# Substitutions in a minibinder against a Brucellaceae glutathione S-transferase domain protein

The site on this glutathione S-transferase domain-containing protein from Brucellaceae posed a problem of mixed chemistry. Acidic and basic side chains lay close together among nonpolar patches and exposed loops, so a binder group that complemented one neighbor could repel the next.

Target sequence: MNNQPKSVRTADDDHYSKPGPDEETGGVTGALGEGLSASYAPEPALSKPVVYLKKGCPFCFKLRLAFLEAGMLDCIELIEFAEGTTEQAQIREKLSPVLEDLSFPAAEVERGKYMKGSDALIKYFLGQKGIKAEALPTLQAYIDGPFAQLVERVKND

Starting binder, 86 residues: LKEFHREASALARSPGIPSEVLGLVFEADDNAAQFKKESKAVQMRVYRSHIDRGRRLYRAFSSPADRDFARRAIRIFRKFYREAAQ

The two are predicted to dock like this:
Amino acid sequence: MNNQPKSVRTADDDHYSKPGPDEETGGVTGALGEGLSASYAPEPALSKPVVYLKKGCPFCFKLRLAFLEAGMLDCIELIEFAEGTTEQAQIREKLSPVLEDLSFPAAEVERGKYMKGSDALIKYFLGQKGIKAEALPTLQAYIDGPFAQLVERVKND
Amino acid sequence: LKEFHREASALARSPGIPSEVLGLVFEADDNAAQFKKESKAVQMRVYRSHIDRGRRLYRAFSSPADRDFARRAIRIFRKFYREAAQ
């Protein structure tokens, strides 16, 4: 769970910033005849974690920023959806049975294993790389700056 | 709360729900989960915000069916606003 200032230490949700699936490396997939490493580029597999991000959500952006700064974007399949869409409804139908009190970001972190909450997901994924979120200065600047401001607006009038 | 999620989901499944009301209801459900452990005051303010947004949608819609959806969403939000106050 999040150990940040009082108002953000719980599981996340709200507006989603626009992360997309990491597609930078996808443009190099090629046949065997074009290059051995390119022909062996892994197909997206169920073994790659799948992270669901809501557009405009500051908690979702927090997680995406952590992936970026930790150099993990190419290890994660990001699925982004907009508020009020059929994609959102489909994702919620899929995740509601397996995640109590569903909120976003949410993820299938391993085959058949689901987690939610930006802080829990950051700890889980960064922990696999031995990285502490507190050591990532850009992430910390977001958390202490714009993220904190956005969360306060949701909680206050 | 499981009760809020149940009511929000039931409305969200209604045929013909406008995307604006669908998004409002889903966002409310996400926020109910996100701020579950916050003070009563914070929880009430979150529901109040959604009530106000529902009222703006109601006034903006011209279709009686669309207005009915906004009204049904507002009714759910007001119910749980009152429950958070107790």
């Amino acid at each position: 769970m999040n150990n940040q200032p009082k108002s953000v230490r719980t599981a996340d949700d709200d507006h989603y910033s626009k992360p997309g699936p990491d597609e930078e490396t996808g443009g190099v997939t090629g046949a065997l005849g074009e290059g051995l490493s390119a022909s062996y580029a892994p197909e997206p597999a169920l073994s790659k974690p799948v992270v669901y991000l809501k557009k405009g959500c500051p908690f979702c952006f927090k997680l995406r920023l952590a992936f970026l700064e930790a150099g993990m974007l190419d290890c994660i399949e990001l699925i982004e959806f907009a508020e009020g869409t059929t994609e959102q409804a489909q994702i919620r139908e899929k995740l509601s049975p397996v995640l109590e009190d569903l909120s976003f970001p949410a993820a299938e972190v391993e085959r058949g294993k689901y987690m939610k909450g930006s802080d829990a997901l950051i700890k889980y994924f960064l922990g696999q790389k031995g990285i502490k979120a507190e050591a990532l200065p850009t992430l910390q600047a977001y958390i202490d700056g714009p993220f904190a401001q956005l969360v306060e607006r949701v909680k206050n009038d | 709360l499981k009760e809020f999620h149940r009511e929000a989901s039931a409305l969200a499944r209604s045929p013909g729900i406008p995307s604006e009301v669908l998004g409002l209801v889903f966002e409310a459900d996400d926020n109910a989960a996100q701020f579950k452990k916050e003070s009563k005051a914070v929880q009430m303010r979150v529901y109040r915000s959604h009530i106000d947004r529902g009222r703006r949608l109601y006034r903006a819609f011209s279709s009686p069916a669309d207005r009915d959806f906004a009204r049904r969403a507002i009714r759910i939000f007001r119910k749980f606003y009152r429950e958070a106050a107790q």

All structures and outcomes reported here were computed with a structural model and, although plausible, have not been verified by experiment. Each step made substitutions in the best design so far, initially the starting binder.

Step 1. D30Q/K36D altered two charged residues. D30, on binder helix 2, had formed salt bridges with target K54 and R92 and rested against F104, near the like charge of E83. The binder's loop residue K36 had paired with target D101. The substitutions were predicted to impair binding severely. No reliable pose emerged, plausibly because both sets of charge pairs were removed.

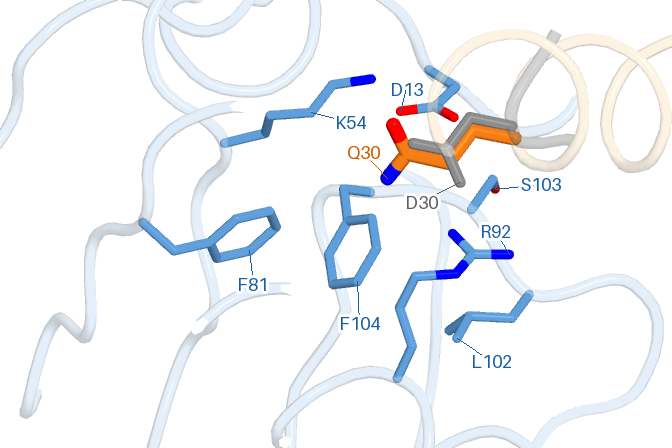
D30Q overlaid on the earlier pose near target K54, R92 and F104, with the old side chain gray, the new one orange and target residues blue. In every panel, a dashed line is a polar contact in that particular model; the discussion ignores those that don't recur across predictions.

Step 2. G23D/D30N replaced the same bridging aspartate along with G23, a helix 2 residue that had grazed target E83 and G84. A large reduction in affinity was expected. The binder could not be placed with confidence. Asparagine lacks the charge for salt bridges, and the new acid may have repelled target E83.

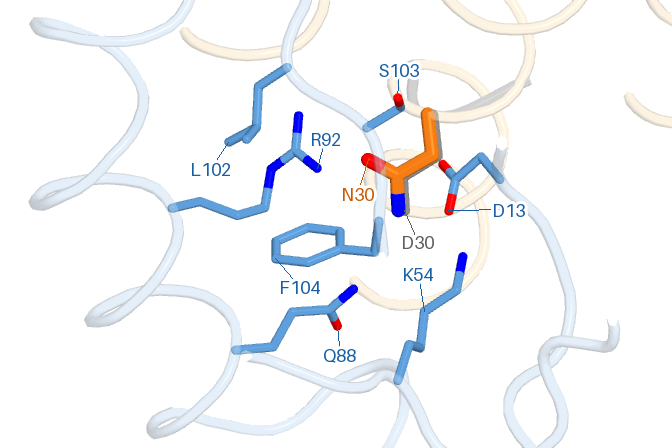
D30N overlaid on the earlier pose, with target K54, R92 and F104.

Step 3. E27Q/E38D neutralized one acid and shortened another. E27, on helix 2, had made a backbone hydrogen bond with target E83 despite their like charges, and loop residue E38 had paired with target K155. Binding was predicted to be strongly impaired. The pose was unresolved, so contacts offered no explanation, although aspartate may have been too short to reach the lysine.

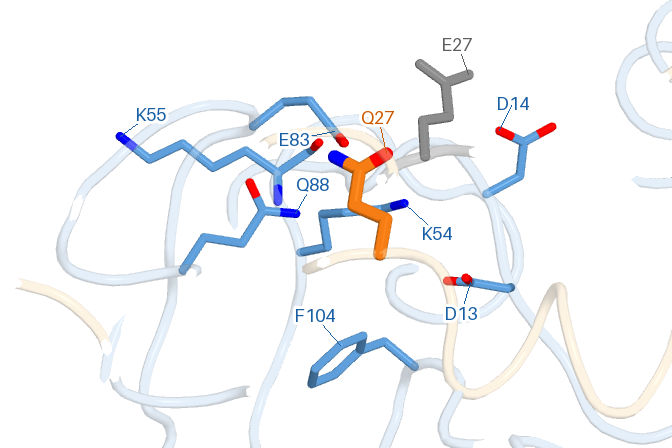
E27Q overlaid on the earlier pose, with target K54, K55 and E83.

Step 4. G23K/E27N changed two helix 2 residues beside target E83, the lightly touching glycine and the hydrogen-bonded glutamate. This pair was expected to reduce affinity sharply. No dependable pose was found, suggesting that a more positive surface was not enough to suit this acidic target loop.

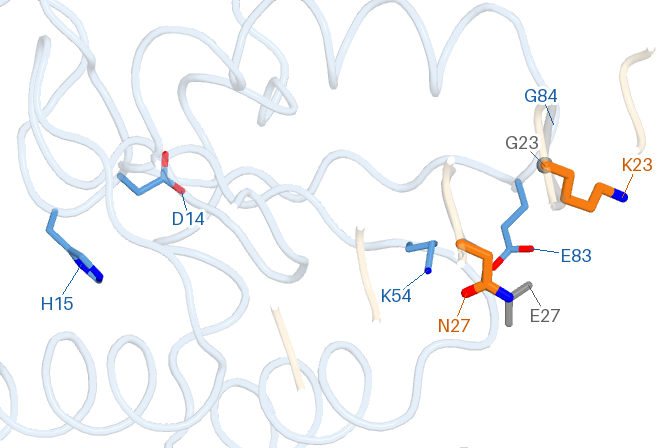
G23K/E27N with target K54, E83 and G84.

Step 5. E27R/N31K reversed the charge beside target E83 and replaced N31, a helix 2 residue without a steady partner. The combination was predicted to impair binding. In a shifted pose, R27 formed salt bridges with target E83 and D157, while K31 touched target V154 and hydrogen-bonded to the backbones of V154 and D157. Binder R53 also paired with target D157. However, binder R13 lost its salt bridge to target E93, and binder R45 its hydrogen bond to target K155, losses that may have outweighed the gains.

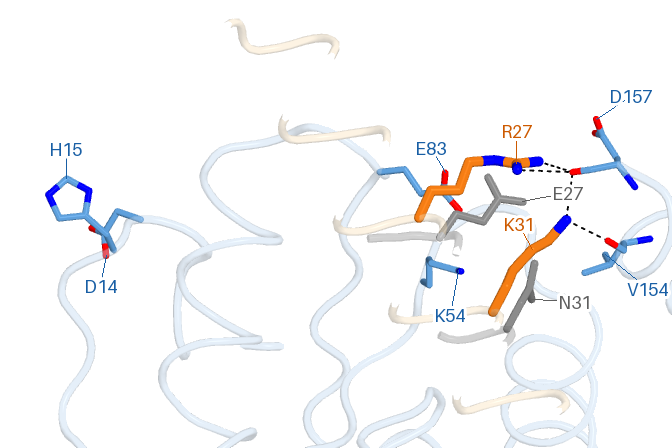
E27R/N31K with target E83, V154 and D157.

Step 6. E38G/R45A removed two side chains facing the target's C-terminal end. E38 had paired with target K155, while R45, on helix 3, had hydrogen-bonded to that lysine's backbone and lain against target N156 and D157. Affinity was expected to be greatly reduced. The binder moved and neither new residue held a contact, which suggested that at least one of the originals served as an anchor.

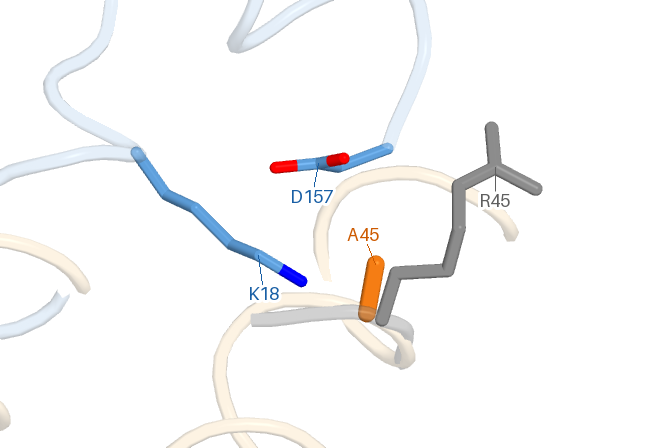
R45A with target K18 and D157, the old binder overlaid on the new pose.

Step 7. L22T/Q34M changed two helix 2 residues, which had packed against target G84 and F59, respectively. The pair was predicted to impair binding heavily, and the binder's position became uncertain. Threonine is shorter than leucine and less suited to helices, which may have mattered, but the two effects could not be separated.

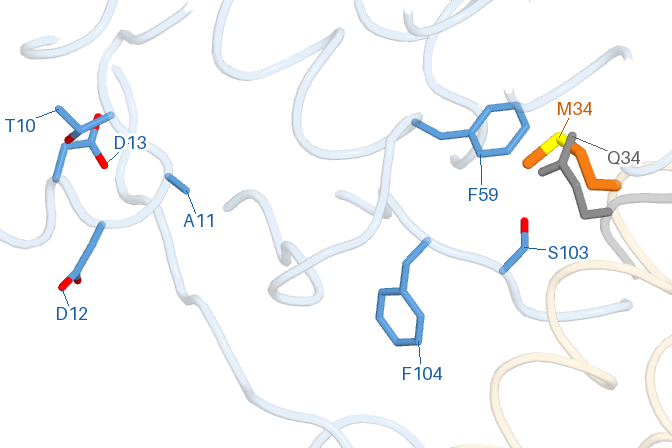
Q34M with target F59, S103 and F104.

Step 8. N31M/K37G replaced N31, which had no steady contact, and loop residue K37, which had only brushed target T10. These substitutions were predicted to improve binding greatly, and both were carried forward. M31 packed against target V154, binder Q34 gained a hydrogen bond to the backbone of target F104, and binder K36 settled against target D101. Methionine's flexible, nonpolar chain probably suited the valine, while glycine, which had no steady contact, may have let the loop adjust. Neither was tested alone.

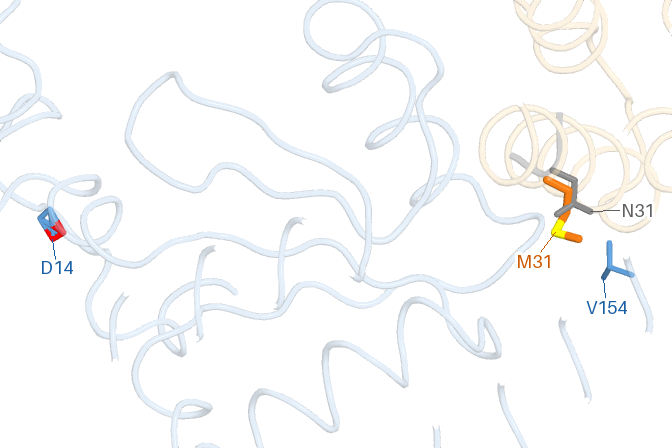
N31M with target D14 and V154.

Step 9. E27K/D30L removed two acids from the new best design so far. Both had formed salt bridges with target K54 in that design, and D30 had also engaged target R92 and F104. The expected result was a steep reduction in affinity. No credible pose remained, probably because this basic patch had lost two compensating charges.

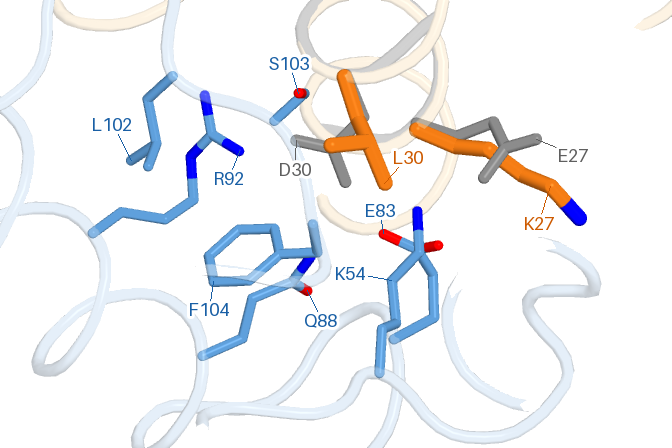
E27K/D30L overlaid on the earlier pose, with target K54, E83, R92 and F104.

Step 10. G23H/R45K enlarged the glycine beside target E83 and G84 and exchanged the arginine lying along target K155, N156 and D157. Together they were predicted to impair binding severely. K45 kept the arginine's contacts and H23 pressed against target E83, but the pose shifted, separating binder D30 from target F104 and binder A33 from target D101. Added bulk at position 23 may have displaced helix 2.

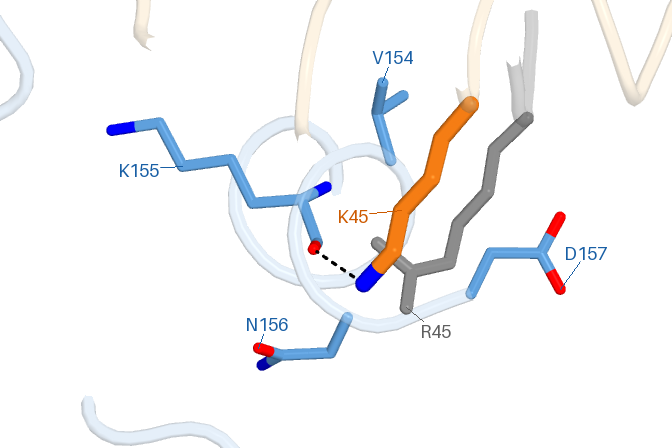
R45K with target K155, N156 and D157.

Step 11. S19H/E27K changed a helix 2 serine that had skimmed target G84 and the glutamate that had engaged target K54 and E83. Reduced affinity was expected. In the altered pose, H19 still scarcely reached the target, and K27 kept the backbone hydrogen bond but not the salt bridge. Binder R45 also stopped packing against target K155. The penalty was milder than in step 9, which shared E27K, suggesting that retaining D30 mattered.

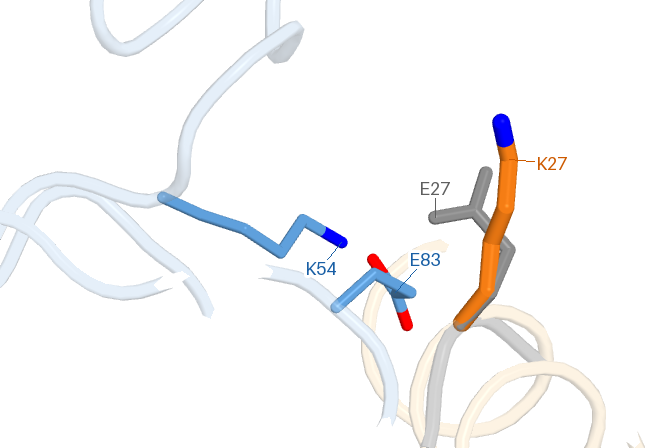
E27K with target K54 and E83.

Step 12. R13H/S19T replaced the helix 1 arginine that had paired with target E93 and the serine near target G84. This variant was predicted to impair binding. The binder shifted, with T19 resting on target G84 and H13 hydrogen-bonding to target E93. A shorter, mostly neutral histidine was probably a poor replacement in that charge pair.

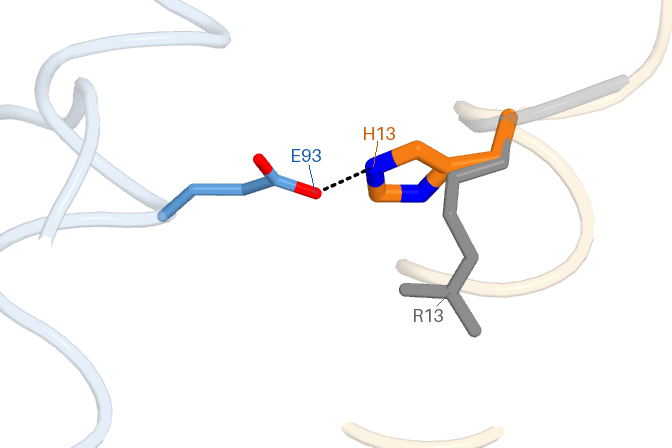
R13H with target E93.

Step 13. D29Q/D52R replaced two aspartates. D29, on helix 2, had packed against target R92 and formed a salt bridge with it, whereas D52, on helix 3, had no steady partner. The pair was expected to enhance affinity and was retained in the best design so far. Q29 held target R92 through packing and a hydrogen bond, and R52 formed a salt bridge with target D157. Binder H5 gained contact with target D101 and L102, and binder Q34 with target S103, although binder D30 left target F104. The charge reversal plausibly suited the target's acidic end while glutamine preserved an existing contact, but their contributions were not isolated.

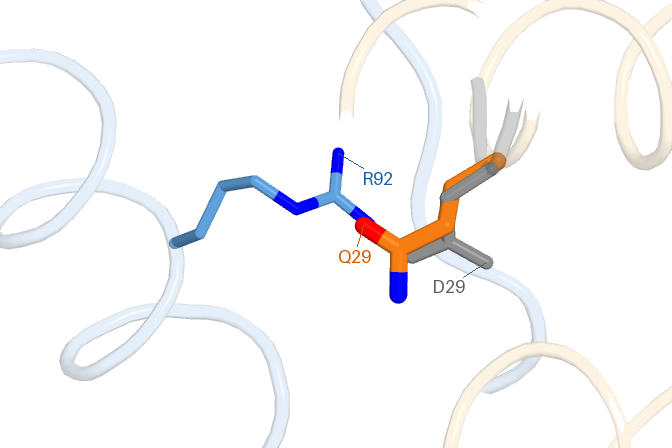
D29Q with target R92.

Step 14. G23Q/Q34I changed the glycine near target E83 and G84 and the glutamine that had touched target F59 and S103 while hydrogen-bonding to the F104 backbone. Binding was predicted to be impaired. Q23 packed against target E83 and G84, and binder F26 also reached that glycine. I34 kept the packing but lost the hydrogen bond, which its nonpolar side chain cannot form. That loss, or crowding at position 23, may have been responsible.

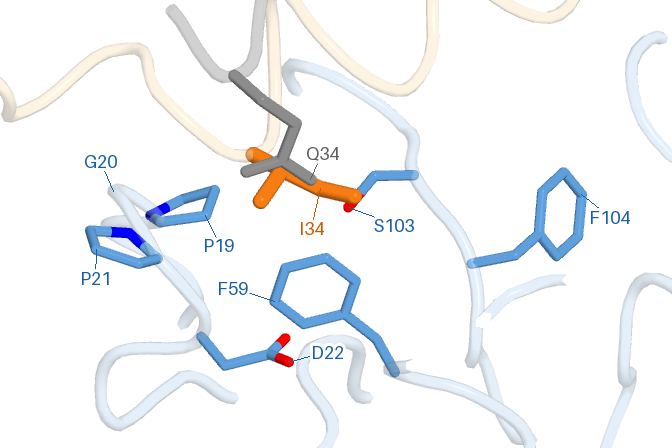
Q34I with target F59, S103 and F104.

Step 15. L22F/R48Q replaced the leucine resting on target G84 and a helix 3 arginine that had hydrogen-bonded to the backbone of target D157. The substitutions were expected to reduce affinity drastically. Without a trustworthy pose the cause remained open, though the ring may have fitted poorly or glutamine may have lacked the necessary reach.

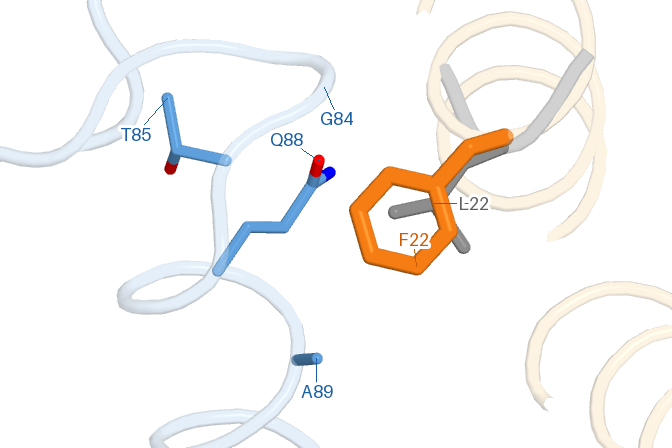
L22F with target G84, T85, Q88 and A89.

The best design overall came from step 13 and carried D29Q/N31M/K37G/D52R, which together were predicted to improve binding greatly over the start.

Final sequence: LKEFHREASALARSPGIPSEVLGLVFEAQDMAAQFKGESKAVQMRVYRSHIRRGRRLYRAFSSPADRDFARRAIRIFRKFYREAAQ

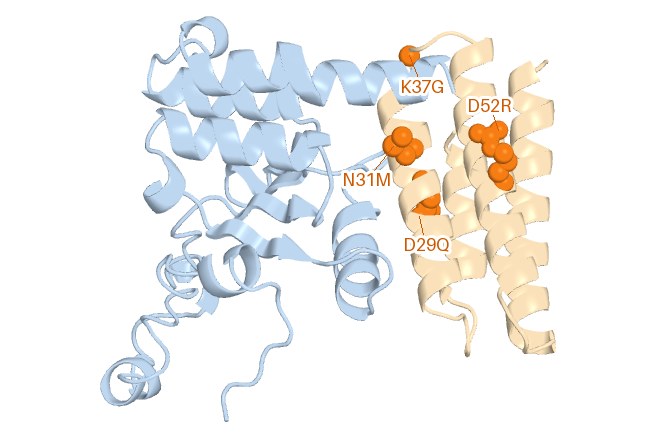
The final complex, with the target pale blue, the binder pale orange and side chains that differ from the start as orange spheres.

The predictions favored a binder whose helix 2 matched both the charged and the nonpolar parts of the site. Acids at binder positions 27 and 30 faced target K54, with D30 also bridging to target R92, while a neutral amide sufficed at position 29. Nonpolar side chains supplied packing: binder L22 on target G84, F26 on target Q88, A89 and R92, M31 on target V154, and F35 on target F59, V151 and V154. Glutamine at position 34 combined packing with a hydrogen bond to the target backbone.

Around this center, the preferred designs paired binder R13, K36 and E38 with target E93, D101 and K155, respectively, and placed arginines at 45, 48 and 52 along the target's C-terminal end. Because substitutions came in pairs, these individual preferences remained inferences. The predictions disfavored variants that removed the acid at 27 or 30, enlarged G23, replaced L22, made position 34 nonpolar or shortened the outer charged contacts, even when new contacts appeared in exchange.